# Mutating a minibinder against the molecular chaperone Tir

The target was the molecular chaperone Tir, from Burkholderiales.

Target sequence: MAQDKLAELLQEFCDTVGLYPPEILRRRQVQVKGLEVTFSRVAGDEDHFYFAYQFGAVAAGRTLKVFRLMLEANVLVYAKDDAVLGMDPDTGGVILSVRGTFGPAATGRWLADTLAHFAEHAIYWKKNILDCVDEMFNGISSGKYQWMRA

Starting minibinder: MSLEDFEDIDEEFKEVFKKYAKALEKRSGRPAVDEIMSKMGIGFPKKEQEEMKEFLEKLIKELKS

Computed backbone of the complex, before any changes:
């Protein structure tokens, strides 16, 4: 049988953080800080896997400004992490997708830390860009999005 | 909101974006506008996608001059 590297990584992750492996392995999904994260692979790519957070839709009237903010974040922050903010063409929902590389560095502990790290980004986008009142959104979108440039 | 609201583009962003777009084209063999739209723009309504494309084309043209 071909070795399922993603299943092995998810097993190690579950053992590390004390989660029940069979359900997570079956669904390829885990809850991280209240966000559902879905794992996937691309056929023919034996070296990489992907995990994605979905945070919600862009409110009417915000679309072009959110596109600008997403572009800025992708360029300045996420590109160096093999990550991308994008949109689900079926739902219009915003997604943060991250590419991981299998190997000795991709341990259960690394996955736990990495999932929590990007969950904080997803929470920020959901709370402060997608779900916030217009007054807060206008302040953020005027170029005061400084924390994303670290 | 319109693309005119996007005129306050940070000089730091422009410099990094130039490198980002060049790397995208080298890796994909496709124009950067197409790559960016396929990942970030395709989920928006089509009329807004055209505005986003126009913005990206202007941004890339400006950075080449």
């Amino acid at each position: 049988m071909a070795q399922d590297k993603l299943a092995e990584l998810l097993q190690e992750f579950c053992d590390t953080v004390g989660l029940y492996p069979p359900e997570i392995l079956r669904r390829r999904q885990v809850q991280v800080k209240g966000l559902e994260v879905t794992f996937s692979r691309v056929a023919g790519d034996e070296d990489h896997f992907y995990f994605a957070y979905q945070f919600g839709a862009v409110a009417a009237g915000r679309t072009l400004k959110v596109f600008r903010l997403m572009l800025e974040a992708n360029v300045l922050v996420y590109a160096k992490d093999d990550a991308v903010l994008g949109m689900d063409p079926d739902t219009g929902g915003v997604i943060l997708s991250v590419r991981g590389t299998f190997g000795p560095a991709a341990t259960g502990r690394w996955l736990a830390d990495t999932l929590a790290h990007f969950a904080e980004h997803a929470i920020y986008w959901k709370k402060n860009i997608l779900d916030c009142v217009d007054e807060m959104f206008n302040g953020i979108s005027s170029g005061k999005y400084q924390w994303m440039r670290a | 909101m319109s693309l005119e609201d996007f005129e306050d583009i940070d000089e730091e962003f422009k410099e990094v974006f130039k490198k980002y777009a060049k790397a995208l084209e080298k890796r994909s063999g496709r124009p950067a506008v197409d790559e960016i739209m396929s990942k970030m723009g395709i989920g928006f309504p089509k009329k807004e996608q055209e505005e986003m494309k126009e913005f990206l084309e202007k941004l890339i043209k400006e950075l080449k001059s």

All structures here were computed rather than measured, and each outcome reflects how a structure prediction model rated that mutant's interface.

## E12->N/F44->N

The mutant E12->N/F44->N ranked far worse than the starting design, which remained the template. In the template, the binder's loop residue F44 lay against the target's T63, F67 and M87, while E12 in helix 1 only grazed the target's R149. The model could not place the mutant confidently. Trading a large hydrophobic ring for a small polar amide was the likelier cause, though the mutations were not separated.

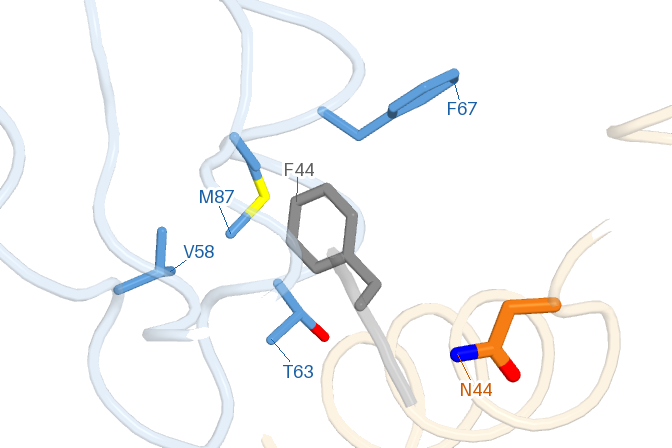
F44->N overlaid on the template's pose near V58, T63, F67 and M87, with the old side chain gray, the new one orange and target residues blue. These views use one predicted model apiece and draw its polar contacts as dashes; the description keeps to bonds found in a majority of the models.

## D8->E/M52->L

D8->E/M52->L underperformed the template in silico. The binder's loop position 8 went from brushing the target's R68 to making a backbone hydrogen bond with its K144. In helix 3, leucine kept methionine's contacts with the target's L64 and F67, and the binder's I42 gained packing against the target's P89. These contacts did not explain the decline.

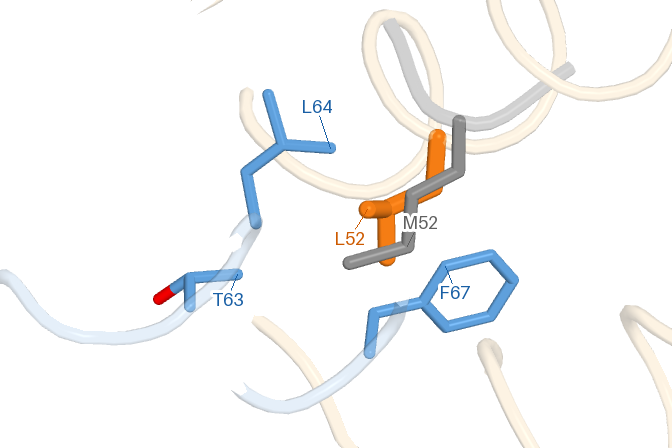
M52->L beside the target's T63, L64 and F67.

## I9->Y/L56->V

With I9->Y/L56->V, the design ranked better and became the new template. The binder's I9, in the N-terminal loop, had hardly reached the target's R68. Tyrosine packed against the target's E72 and Y145 and hydrogen-bonded to E72, a natural role for a ring tipped with a hydroxyl.

The binder's D10 also gained hydrogen bonds to Y145, although its F13 lost packing on the target's L71. In helix 3, V56 met the target's F67 just as leucine had, so the tyrosine was the more plausible source of the gain.

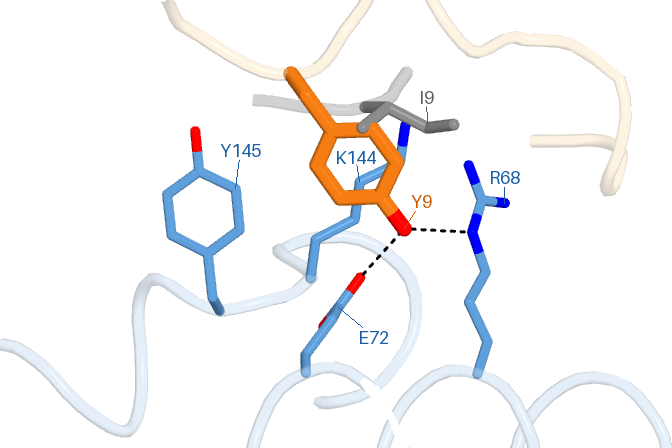
I9->Y among the target's R68, E72, K144 and Y145.

## F44->L/M52->L

F44->L/M52->L ranked far below the template. The binder's L44 still reached the target's T63 and M87 but no longer F67, while L52 retained methionine's partners. Elsewhere, the binder's M37 lost F67 and its E48 lost the target's L64, though its K39 picked up the target's V84. Leucine may have been too small to replace the ring, but M52->L had already appeared in a weaker mutant and could have shared the blame.

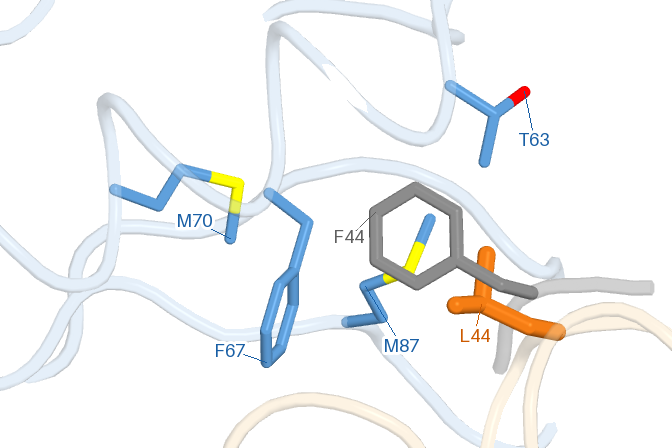
F44->L with the target's T63, F67, M70 and M87.

## Y9->A/F13->L/M40->L/M52->L

The combination Y9->A/F13->L/M40->L/M52->L underperformed badly, with no reliable pose. Alanine removed the ring and hydroxyl that had engaged the target's E72 and Y145. Leucines replaced the binder's F13, which had covered the target's E72, V75, L76 and Y145, and its M40 and M52, which both met the target's F67. Too much changed to single out a cause.

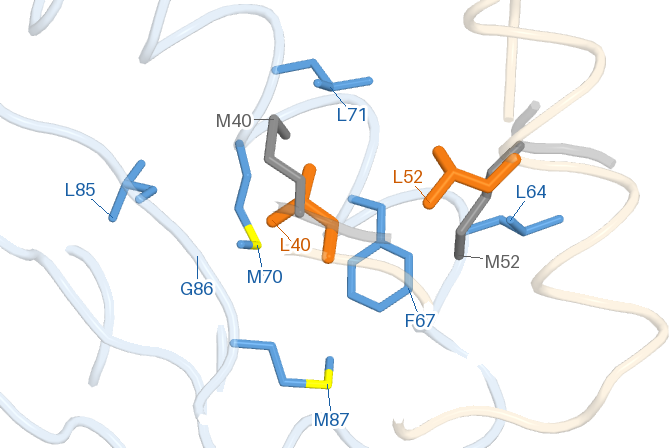
M40->L and M52->L near the target's L64, F67, M70, L71 and M87.

## E4->K/V16->L/K39->M/I42->A

E4->K/V16->L/K39->M/I42->A outperformed the template in silico and took its place. The binder's E4, in the N-terminal loop, had made no lasting contact. Lysine formed a salt bridge with the target's E72 and lay along its R68, despite their like charges.

The other changes looked less helpful. The binder's L16 only skimmed the target's V75 and L76, where valine had packed, and its A42 just brushed the target's P89. M39 in helix 2 kept a backbone-to-backbone hydrogen bond with the target's M87. The salt bridge was an appealing explanation, but it was not tested alone.

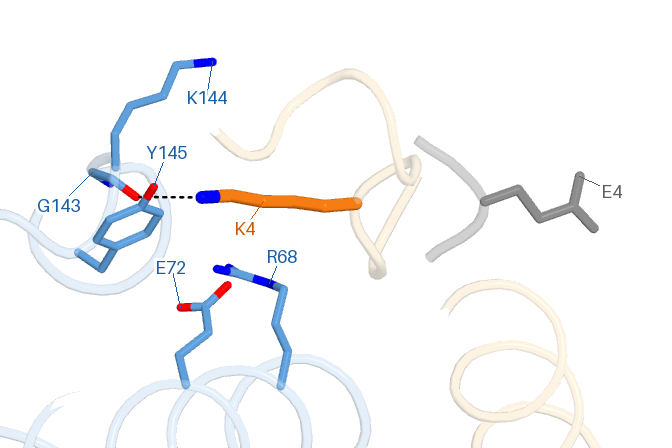
E4->K near the target's R68, E72 and Y145, with the old binder overlaid on the new pose.

## E12->R/F17->L/G41->S/L59->V

The ranking fell steeply for E12->R/F17->L/G41->S/L59->V, which could not be docked with confidence. The binder's E12 had formed a salt bridge with the target's R149, so arginine may have turned attraction into repulsion. Its F17 had rested on the target's L71 and V75, while G41 and L59 lightly touched the target's F67 and L71, respectively. Any of these changes could have contributed.

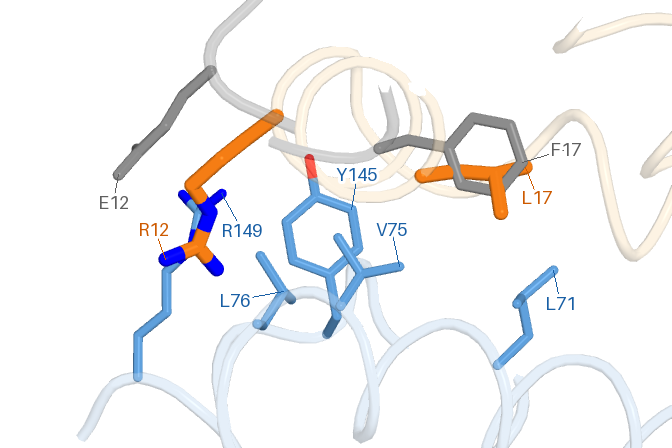
F17->L and E12->R overlaid on the template's pose near the target's L71, V75 and R149.

## D8->E/M40->L

D8->E/M40->L ranked about level with the template, which was kept. The binder's E8 made a backbone hydrogen bond to the target's K144, which aspartate had only grazed. In helix 2, L40 covered the target's F67, M70 and L71 as methionine had, and the binder's F44 added contact with M70. That greasy patch seemed to accept either side chain.

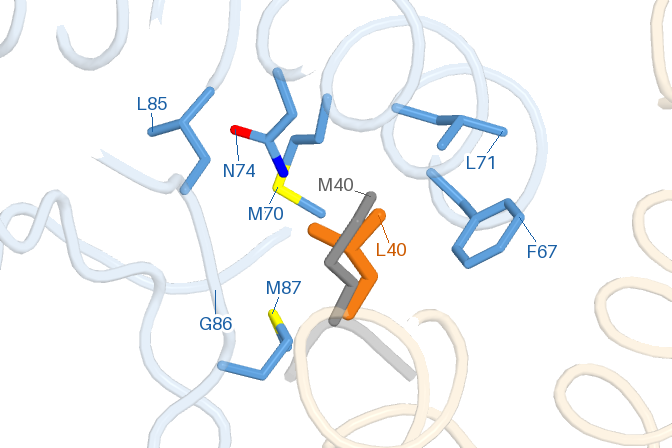
M40->L against the target's F67, M70 and L71.

## E7->D/M40->L

Pairing E7->D with M40->L also left the ranking essentially unchanged, and neither was carried forward. The binder's loop position 7 had no steady partner with either acid. L40 again preserved the packing on the target's F67, M70 and L71, further evidence that leucine was tolerated there.

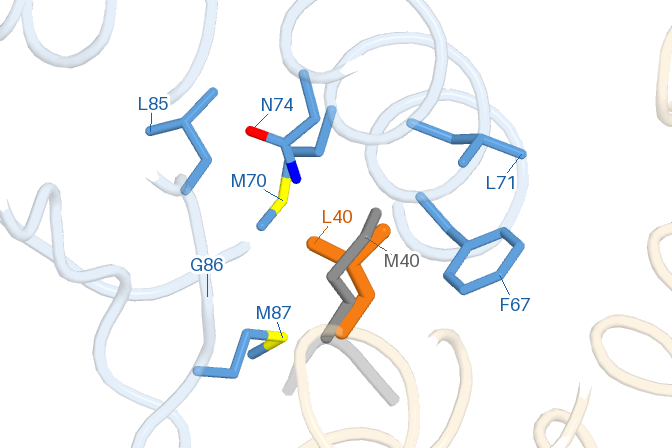
M40->L with the target's F67, M70, L71 and N74.

## S2->K/A42->I

S2->K/A42->I performed about the same as the template in silico and was not adopted. The binder's S2 had faintly touched the target's L64 and K65, whereas lysine found no stable contact. Restoring isoleucine at loop position 42 turned a glancing contact with the target's P89 into real packing, with no net benefit.

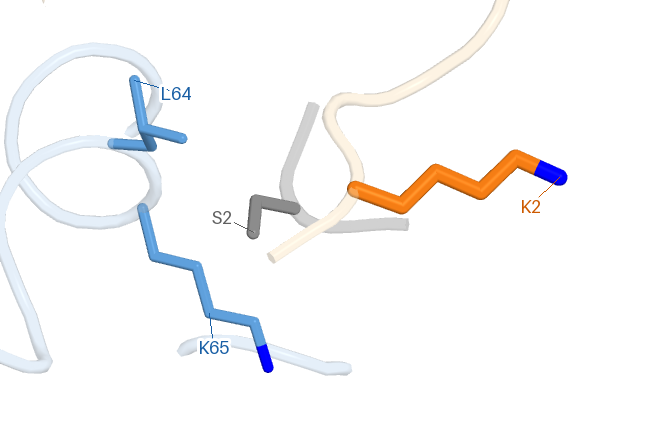
S2->K near the target's L64 and K65.

## K4->E/F13->L/M40->L/A42->V

The mutant K4->E/F13->L/M40->L/A42->V ranked much worse and had no dependable pose. Glutamate at binder position 4 gave up the salt bridge to the target's E72, and leucine at 13 removed the ring lying across the target's E72, V75 and L76. Because M40->L and a larger residue at 42 had been tolerated, and earlier templates had docked with E4, suspicion fell mostly on F13->L.

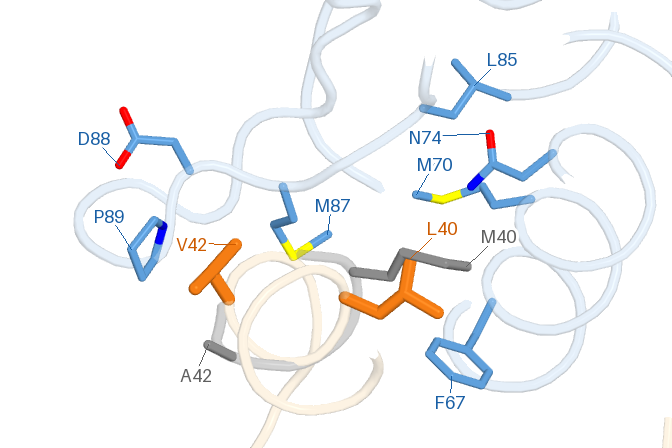
M40->L and A42->V overlaid on the template's pose near the target's F67, M70, M87 and P89.

## I36->F/E48->N

I36->F/E48->N underperformed by a wide margin. In the binder's helix 2, phenylalanine kept isoleucine's contact with the target's L71. In helix 3, E48 had hydrogen-bonded to the target's T63 and packed against T63 and L64, but asparagine held none of these contacts. The shorter, neutral side chain may have lacked the reach, although the added bulk at 36 could also have mattered.

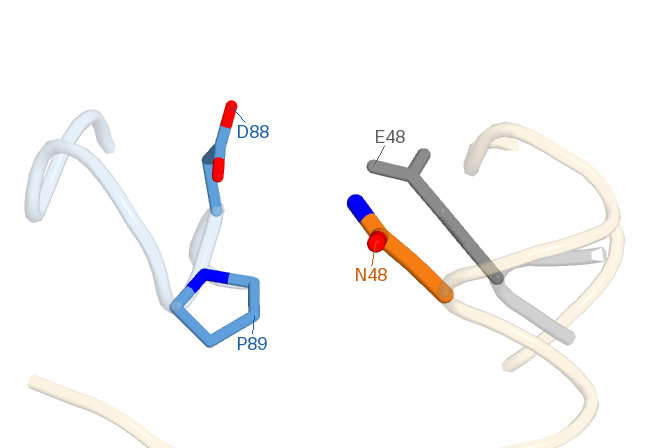
E48->N with the target's D88 and P89, the old binder overlaid on the new pose.

## E7->D/F17->L

E7->D/F17->L ranked better and was carried forward as the template. The binder's position 7 still made no steady contact. In helix 1, L17 kept the target's V75 but let go of its L71, while the binder's F55 gained packing on the target's F67. Perhaps the smaller residue let the helices settle differently, though the contacts did not establish this. The result also suggested that F17->L alone had not sunk the earlier mutant containing it.

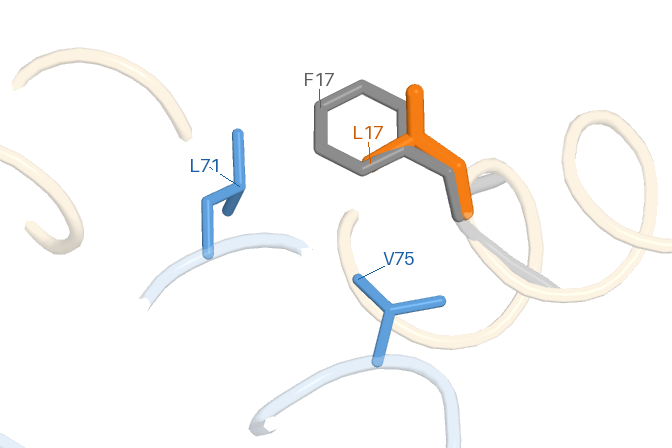
F17->L beside the target's L71 and V75.

## D10->F/E48->L

For D10->F/E48->L, the ranking dropped sharply and the pose became uncertain. The binder's loop residue D10 had only light contact with the target's Y145, whereas its E48 had been hydrogen-bonded to the target's T63. Leucine could offer carbon for packing, but its side chain could not accept that bond.

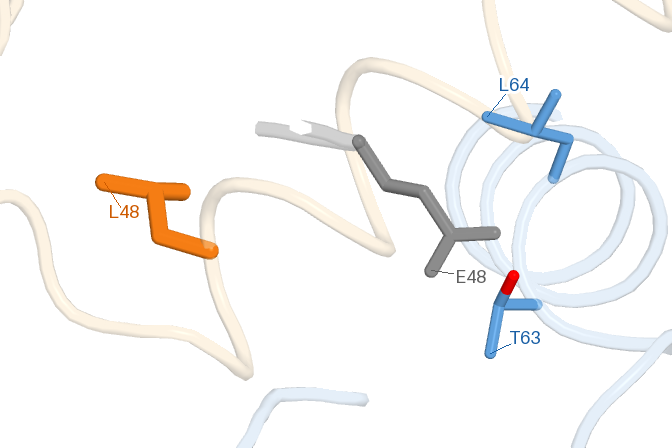
E48->L overlaid on the template's pose near the target's T63 and L64.

## F13->L/M40->L/F44->M/M52->L

F13->L/M40->L/F44->M/M52->L fell far short of the template in silico, and the model found no convincing placement. The binder lost the F13 ring from the patch around the target's V75 and L76, and the F44 ring from the target's V58, T63, F67 and M87. All the replacements were hydrophobic, suggesting that size and shape mattered as well as greasiness.

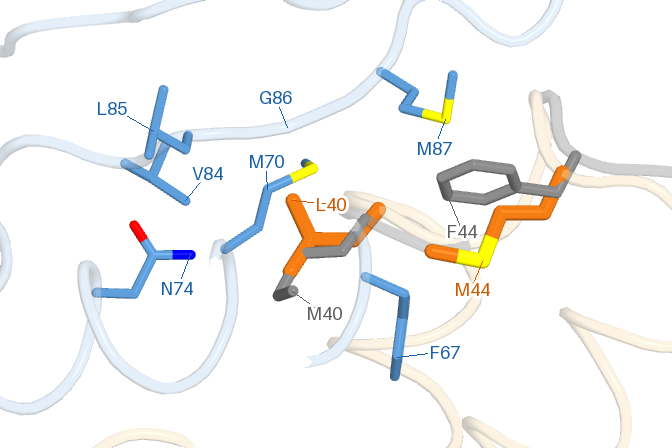
M40->L and F44->M overlaid on the template's pose near the target's F67, M70 and M87.

## D10->L/L59->R

The pair D10->L/L59->R ranked far worse, without a trustworthy pose. The binder's D10 and L59 had only skimmed the target's Y145 and L71, respectively, so lost contacts explained little. Arginine may have been unwelcome near hydrophobic L71, or the aspartate may have helped shape the binder's loop.

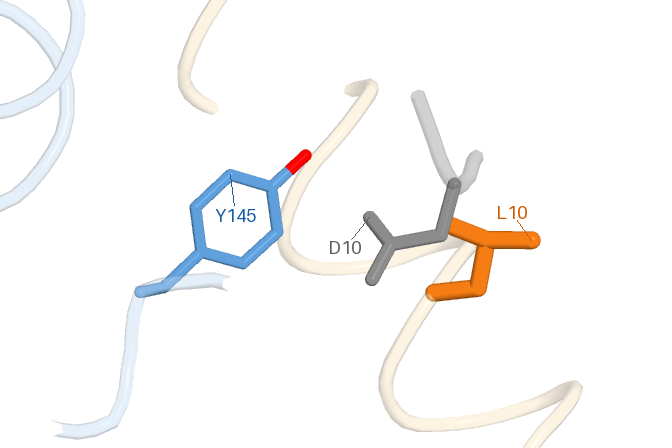
D10->L overlaid on the template's pose beside the target's Y145.

## S2->Q/E48->L

S2->Q/E48->L underperformed heavily and yielded no confident complex. The binder's S2 had made a backbone hydrogen bond to the target's R68, and leucine at 48 again removed the group that bonded to the target's T63. Since position 2 had tolerated lysine in an earlier template, the loss of glutamate was the stronger suspect.

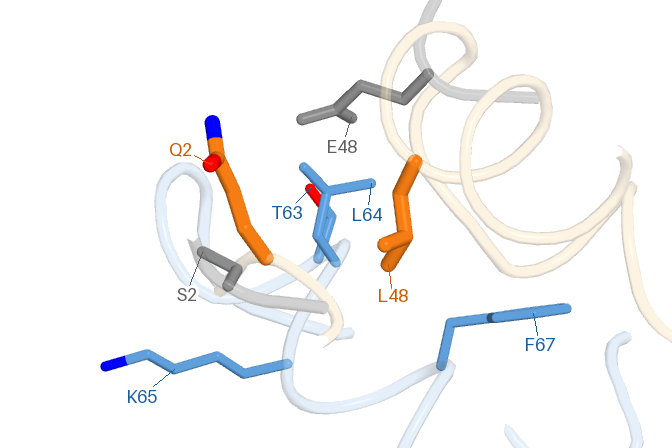
E48->L and S2->Q overlaid on the template's pose near the target's T63, L64 and K65.

## S2->R/L3->Q/Y9->F/D10->N

S2->R/L3->Q/Y9->F/D10->N ranked well below the template, and its pose was unresolved. All the mutations lay in the binder's N-terminal loop. Phenylalanine lacked the hydroxyl Y9 could offer the target's E72, glutamine made L3's contact with the target's L64 polar, and arginine added positive charge near the target's R68. D10's charge went too, and the effects could not be untangled.

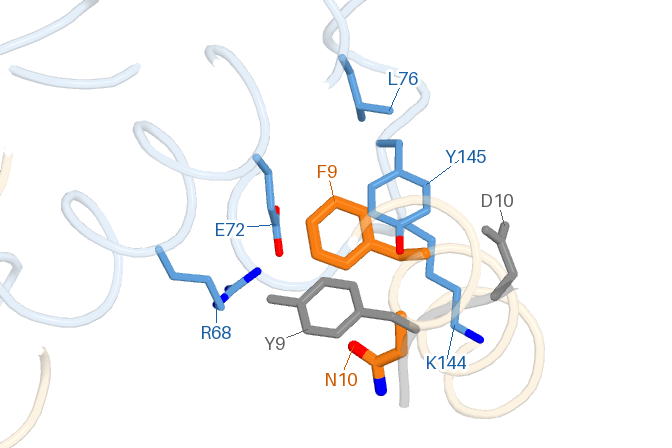
Y9->F and D10->N overlaid on the template's pose near the target's R68, E72 and Y145.

## D8->E/L17->M/G41->A/F44->W

The mutant D8->E/L17->M/G41->A/F44->W ranked much worse, again lacking a credible pose. Tryptophan may have been too bulky for F44's place among the target's V58, T63, F67 and M87, and alanine added a methyl group close to F67. The binder's L17, resting on the target's V75, also changed, while D8->E had previously appeared in a neutral mutant.

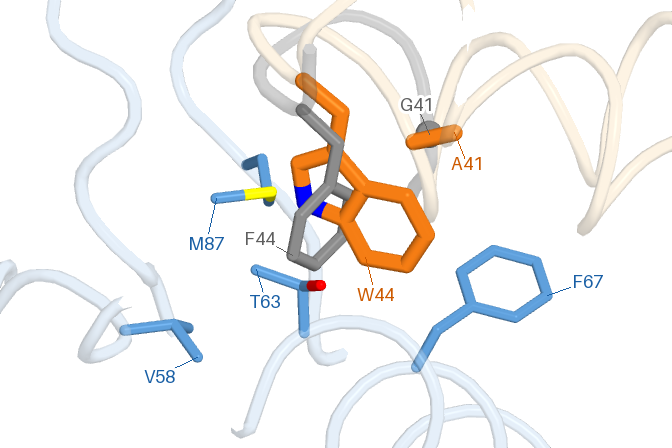
F44->W and G41->A overlaid on the template's pose near the target's V58, T63, F67 and M87.

## What the predictions favor against Tir

The best design carried E4->K/E7->D/I9->Y/V16->L/F17->L/K39->M/I42->A/L56->V. It ranked far better than the start, with a confidently predicted interface.

Final sequence: MSLKDFDDYDEEFKELLKKYAKALEKRSGRPAVDEIMSMMGAGFPKKEQEEMKEFVEKLIKELKS

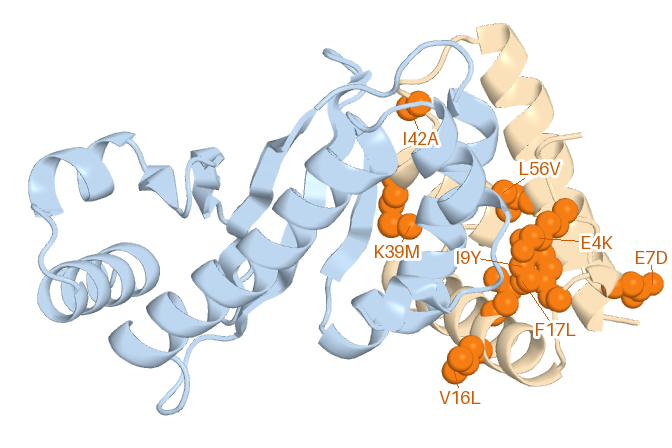
The final complex, with the target pale blue, the binder pale orange and side chains that differ from the start as orange spheres.

The predictions favor hydrophobic cover for the target's L64, F67, M70 and L71, supplied by the binder's I36, M37, M40, F44, M52, F55 and V56. Position 40 accepted methionine or leucine. Phenylalanine looked best at 44, where mutants with asparagine, leucine, methionine or tryptophan all ranked far worse. Around the target's V75, the favored arrangement was aromatic F13 and Y20, with leucine sufficient at 17.

Among polar contacts, the predictions favor a lysine at binder position 4 and a tyrosine at 9, both engaging the target's E72, and a glutamate at 48 reaching the target's T63. The backbone of binder position 39 paired with the target's M87, whether it bore lysine or methionine.

The mutations to avoid, by these predictions, are F13->L, M52->L and replacements of F44 or E48. Changes at the binder's D10, E12, G41 and L59 also appeared only in much weaker mutants. Each was made alongside other mutations, so these cautions remain inferences.